Redesigning a minibinder against a DUF3846 protein

The surface this binder covers is mostly loop, with some strand and helix, and mixes nonpolar side chains with charged ones. It belongs to a DUF3846 domain-containing protein from Eubacteriales.

Target sequence: MKVLVVRPMEMPEVQEIDHTLSAMQELVGGTIQAVYPFDDPVALIANDEGKLLGLPWNRALTDDHGVPYDIVCGTFFVAGLKEDDFASLTEQQIEKYKDKYSNEMILSVPKQPEAHKKPMKKEKHEHER

Starting binder, 79 residues: MSAEERLERALREFARRAGVEVEVAGSYPREDGRYIYAYEVDRYYVLVTEDGRVLIASPREARVLSLEEAERELARLAR

Co-folded model of the target and the binder:
Amino acid sequence: MKVLVVRPMEMPEVQEIDHTLSAMQELVGGTIQAVYPFDDPVALIANDEGKLLGLPWNRALTDDHGVPYDIVCGTFFVAGLKEDDFASLTEQQIEKYKDKYSNEMILSVPKQPEAHKKPMKKEKHEHER
Amino acid sequence: MSAEERLERALREFARRAGVEVEVAGSYPREDGRYIYAYEVDRYYVLVTEDGRVLIASPREARVLSLEEAERELARLAR
């Protein structure tokens, strides 16, 4: 089963996994939760207890207007849907979600040096990306 | 004053009262070129859009609020 794996602070990666609960749980690091934040026939599979386990913040879930309504913690993956079961993503779905999660990455700067600067991109409503 | 500046002010006041610090967790670019700004404070992860929509997330719940609602909620949580 071809899925798109999204790890915290990393670019999305296509992986082939076994179509088993064990493989899915191993990938997310625990009990799975499936959510359906898209109009496409795909599912987002994440750790059901990601926030409680203190897994790192990964990507936001956003509504049709781009407003965040939740945060996914830890590794998650996107799988296709066929007849109420998980399935391989199509090549079109892979391109779509790979592009999405390449662009929607939380960028953070480790707080090691004393001299550091805050993000200043929004003071004049300017966007560099 | 921008939405993220108003929110950051409210977060700093909450943090001062709770004896914790606000950490700028980063930014989250949108496909339309606008940003979502991310903060960590105490047990909360907070996102704000440039148009004043706020997500306050904790291990137990996540709430979507207007900027005014978020300011009131942060004041309430500091008690």

Every structure and effect on binding here comes from computation, not experiment. Each design changes binder residues in the template, the best binder so far, and only improvements are carried forward.

1. On strand 1, A25 grazes target I106, L107 and S108; on strand 3, T49 rests on target P68. Do A25->V and T49->V leave binding unchanged? No, predicted binding goes down, and no reliable pose emerges. Extra bulk at 25 or the lost hydroxyl at 49 could be responsible.

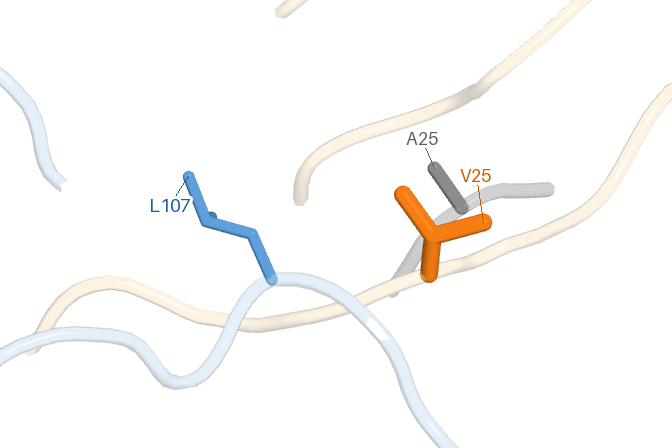
A25->V beside target L107, with the old side chain gray, the new one orange and the target blue. Only one of the repeated predictions is pictured each time, with dashes for its possible hydrogen bonds; the text follows the consensus of the predictions, so the two can differ.

2. E40, on strand 2, brushes target W57. Does E40->D, with T49->I at the target P68 contact, bring stronger binding than the template's? No, modelled binding weakens, and the binder's placement is uncertain. Both designs that replace T49 fare worse, though neither isolates it.

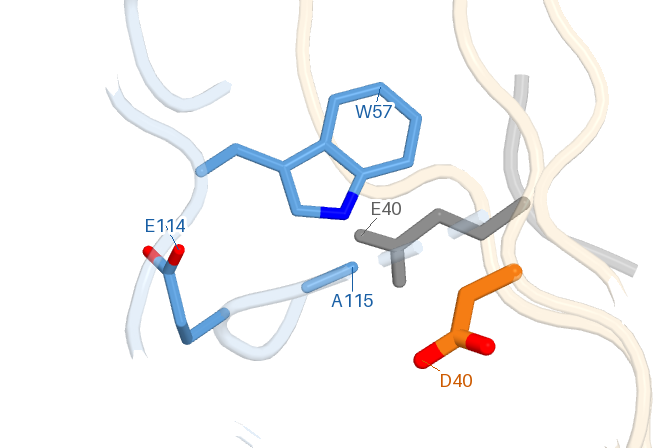
E40->D with target W57, E114 and A115.

3. G33, on strand 2, has no lasting target contact. Does the G33->Y variant hold onto the target as well as before? No, it is predicted to hold less well, with no settled pose. The binder's fold may need glycine's small size or flexibility here.

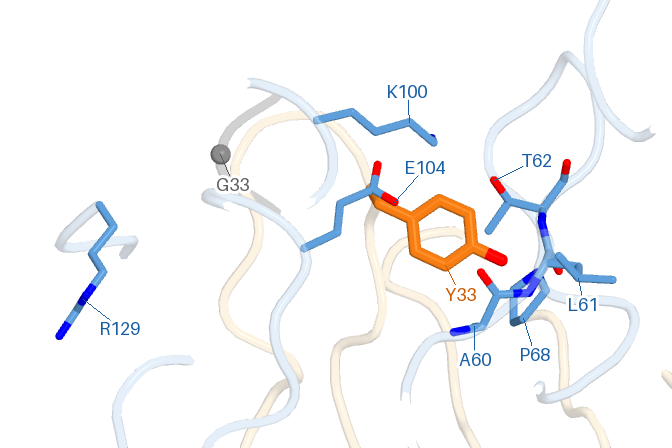
G33->Y laid onto the template's pose, with target residues including T62, P68 and E104.

4. Y37, also on strand 2, lacks a steady target partner. Does Y37->F leave binding unchanged? Yes, the prediction is about the same, and the template stays. The pose shifts and binder Y28 loses its hydrogen bond to target E104, suggesting that this bond matters little.

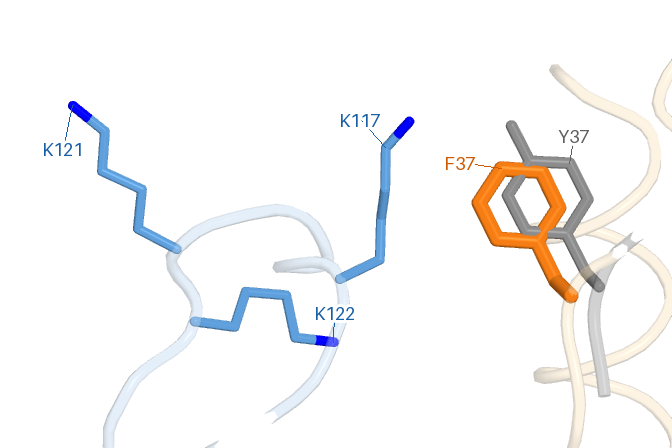
Y37->F with target K117, K121 and K122.

5. Y28, on strand 1, lies against target R59, A60 and E104 through I106, hydrogen-bonding to E104 and the A60 backbone. L55, on strand 4, covers target P68, Y69 and D70. Do Y28->A and L55->K strengthen binding? No, computed binding weakens, without a dependable pose. Removing a ring and charging a nonpolar contact could each cost packing.

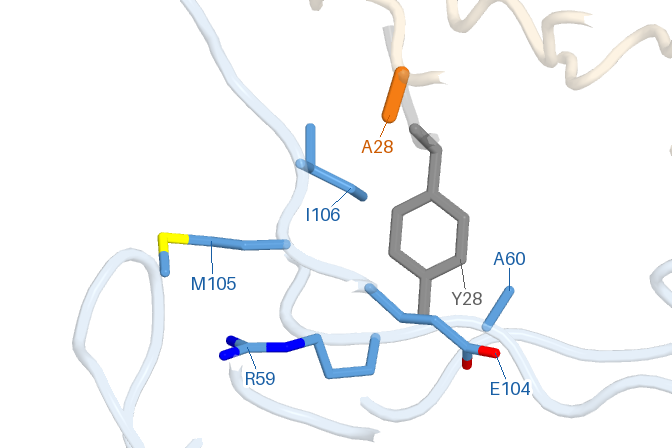
Y28->A laid onto the template's pose, with target R59, A60 and E104 through I106.

6. E40 skims target W57, while loop residue E50 makes no regular target contact. With E40->I and E50->P, does the binder hold on as well? No, its predicted grip loosens, and its position is unclear. Proline may strain the loop, but the two effects cannot be separated.

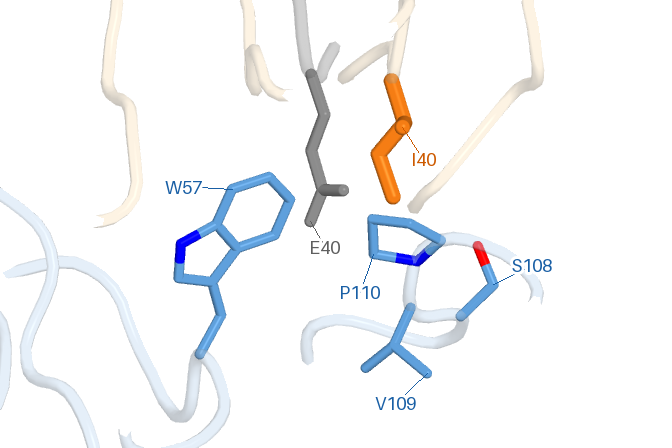
E40->I with target W57, S108, V109 and P110.

7. Does E40->Q alone, removing the charge beside target W57, leave binding unchanged? Yes, modelled binding is essentially level, so E40 stays. Q40 has no steady target contact, and binder Y28 comes off target M105. The charge appears dispensable in this template.

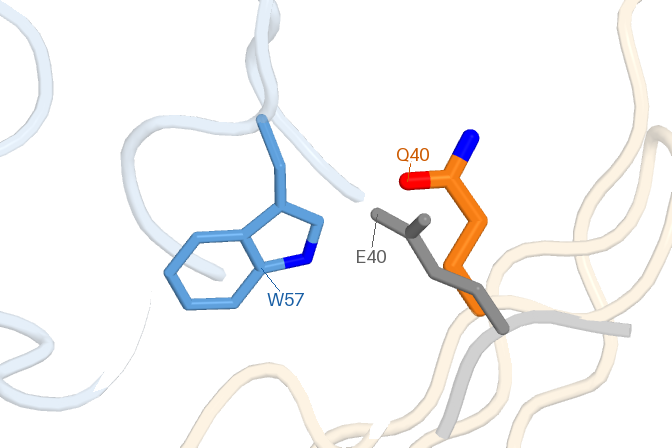
E40->Q with target W57.

8. E5, on helix 1, sits near the similarly negative target E123; Y37 has no consistent partner. Do E5->Y and Y37->Q bring stronger binding? No, binding is expected to weaken, and no trustworthy pose results. Any relief from repulsion may be outweighed by losing the ring at 37, which phenylalanine retains.

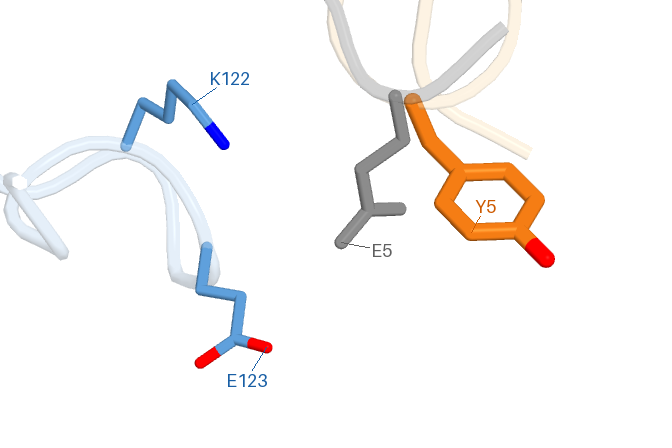
E5->Y laid onto the template's pose, with target K122 and E123.

9. A62, on strand 5, just reaches target Y69 and D70. Does the A62->S variant hold on as well as before? Yes, and it is predicted to hold better, so it becomes the template. S62 hydrogen-bonds to target D70, and binder A38 now meets target W57. A small hydroxyl suited to the neighboring carboxylate likely explains the gain.

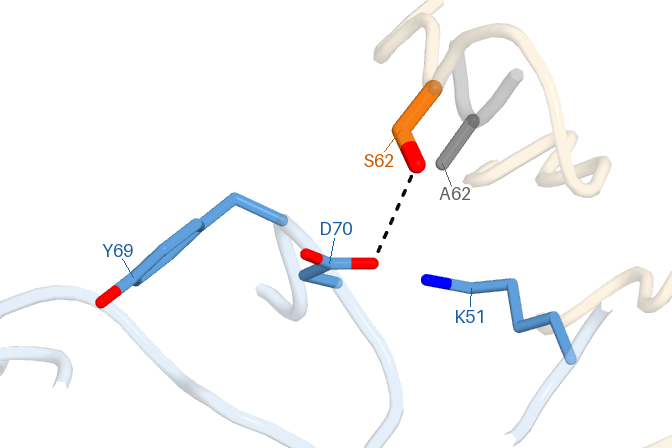
A62->S with target K51, Y69 and D70.

10. P29, on strand 1, lightly touches target N103 through M105; R53, on strand 4, leans on target V67. Do P29->L and R53->L leave binding unchanged? No, predicted binding drops. L53 still meets target V67, and L29 grazes only target N103. These small contact differences do not explain the loss.

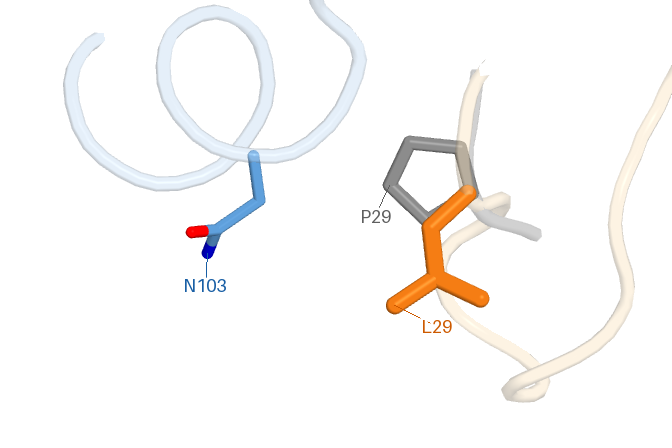
P29->L with target N103, the template laid onto the new pose.

11. Does E40->P, at the glancing contact with target W57, improve on the template's binding? No, computed binding weakens sharply, leaving no credible pose. Since glutamine is tolerated here, the likely problem is proline disrupting the strand's backbone hydrogen bonds.

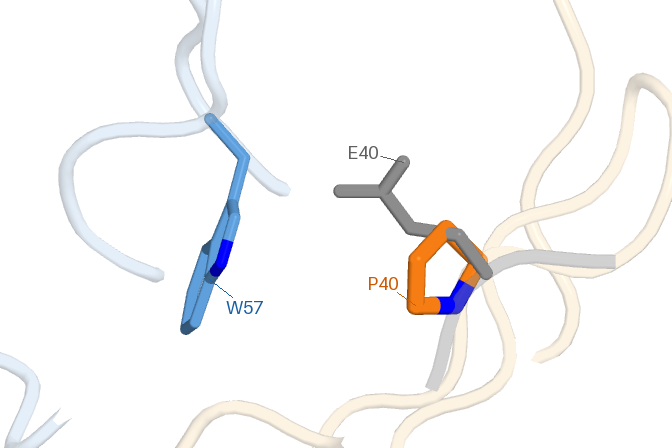
E40->P laid onto the template's pose, with target W57.

12. A38, on strand 2, sits against target W57. Does the A38->L variant hold on as well? No, its predicted hold is far weaker, and it cannot be placed reliably. Leucine probably overfills a space that fits a methyl group.

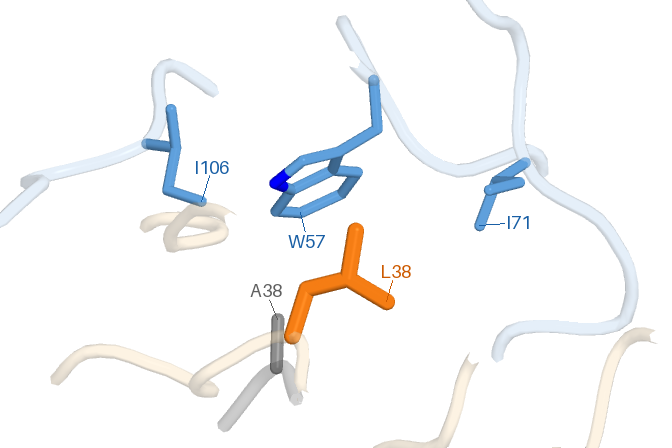
A38->L laid onto the template's pose, with target W57, I71 and I106.

13. Y28 now contacts target W57, A60 and E104 through I106; Y45, on strand 3, contacts target K51, W57, I71 and C73. Do Y28->L and Y45->R leave binding unchanged? No, modelled binding falls. L28 keeps only target E104 and M105, while R45 touches target W57 and hydrogen-bonds to the backbone of target L55. Reduced aromatic packing is a plausible cause.

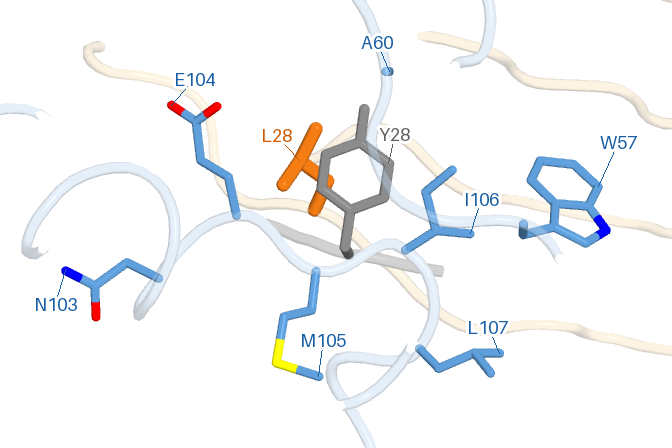
Y28->L with target W57, A60 and N103 through L107.

14. Loop residue V22 has no stable target contact, whereas L47, on strand 3, nestles against target W57, P68 and I71. Do V22->I and L47->Y strengthen binding? No, predicted binding is much weaker, with no convincing pose. Tyrosine may be too large and polar for that patch.

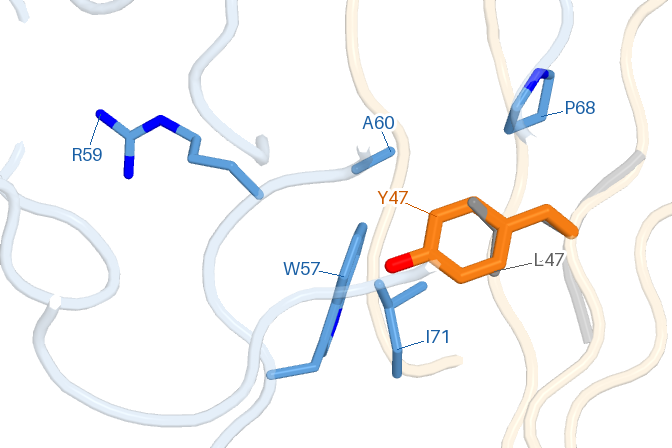
L47->Y laid onto the template's pose, with target residues including W57, P68 and I71.

15. V64, on strand 5, presses against target Y69. Does the V64->N variant hold on as well? No, it is expected to hold far less well, and its pose is unresolved. Polar asparagine probably covers the ring poorly, and it also favors strands less than valine does.

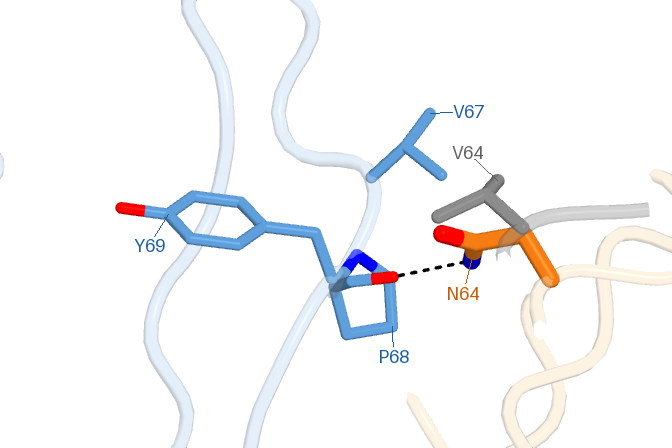
V64->N with target V67, P68 and Y69.

16. S27, on strand 1, pairs backbone to backbone with target L107, and L47 meets target W57, P68 and I71. Do S27->R and L47->Y leave binding unchanged? No, computed binding falls steeply, without a clear pose. Two large losses share L47->Y, pointing to crowding there, although it is never tested alone.

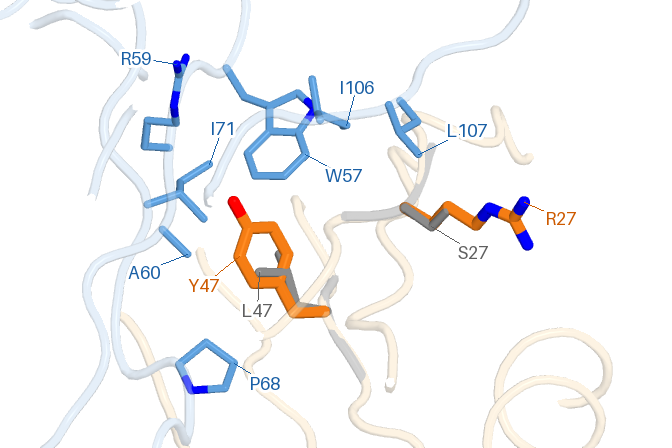
L47->Y and S27->R laid onto the template's pose, with target residues including W57, P68, I71 and L107.

17. Y28 spans target W57, A60 and E104 through I106, and Y45 spans target K51, W57, I71 and C73. Do Y28->W and Y45->A bring stronger binding? Yes, far stronger binding is predicted, and both changes enter the template. W28 lies along target N103 through I106, giving up the hydrogen bond to target A60, and A45 retains only target W57. The pose shifts: binder A25 pairs with the backbone of target L107, binder E40 hydrogen-bonds to target S108, and binder E23 meets target V109, while binder I36, A38 and P59 lose contacts. A broader ring at 28 and less bulk at 45 may together let the binder settle along this target loop.

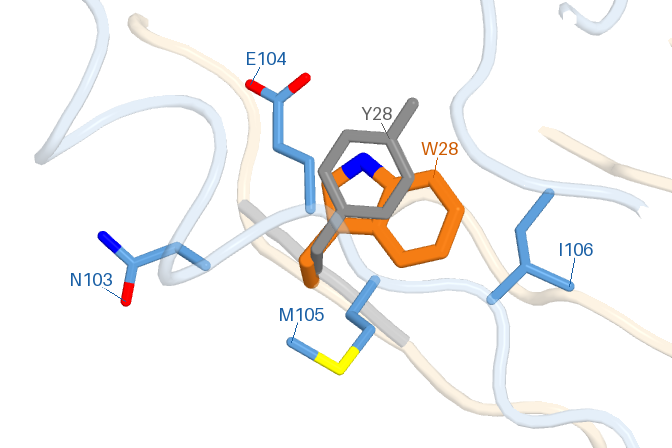
Y28->W with target N103 through I106, the earlier binder laid onto the new pose.

18. P29 now has no persistent target contact. Does the P29->A variant hold on as well? Yes, about as well in the prediction, so the template keeps proline. Alanine finds no steady partner either, which probably explains the indifference.

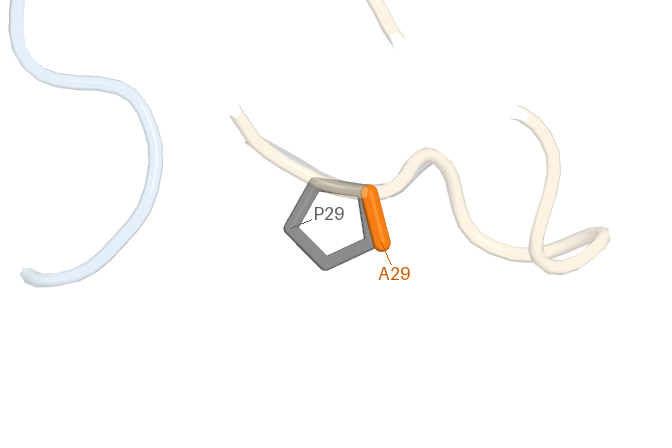
P29->A, with no target residue close enough to draw.

The best binder is design 17, which carries Y28->W, Y45->A and A62->S. It is predicted to bind far better than the start, with a confidently modelled interface.

Its sequence: MSAEERLERALREFARRAGVEVEVAGSWPREDGRYIYAYEVDRYAVLVTEDGRVLIASPRESRVLSLEEAERELARLAR

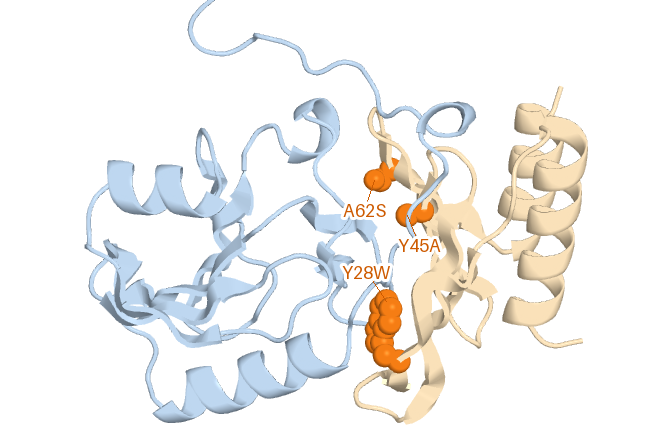
The whole final complex, with the target pale blue, the binder pale orange and side chains that differ from the start as orange spheres.

What does this target want from a binder? The predictions favor a broad aromatic at binder position 28 against target N103 through I106, together with a small residue at 45 against target W57. They favor backbone pairing between binder strand 1 and target L107, and a small hydroxyl at 62 that hydrogen-bonds to target K51 and D70. Binder L47, L55 and V64 supply aliphatic cover for target P68 through I71, supported by binder T49.

Single changes argue against proline at binder position 40, bulk at 33 or 38, and a polar amide at 64. Paired changes argue, less firmly, against tyrosine at 47, shrinking 28 and replacing T49 with a nonpolar residue. All of these warnings come from templates that precede the final pose.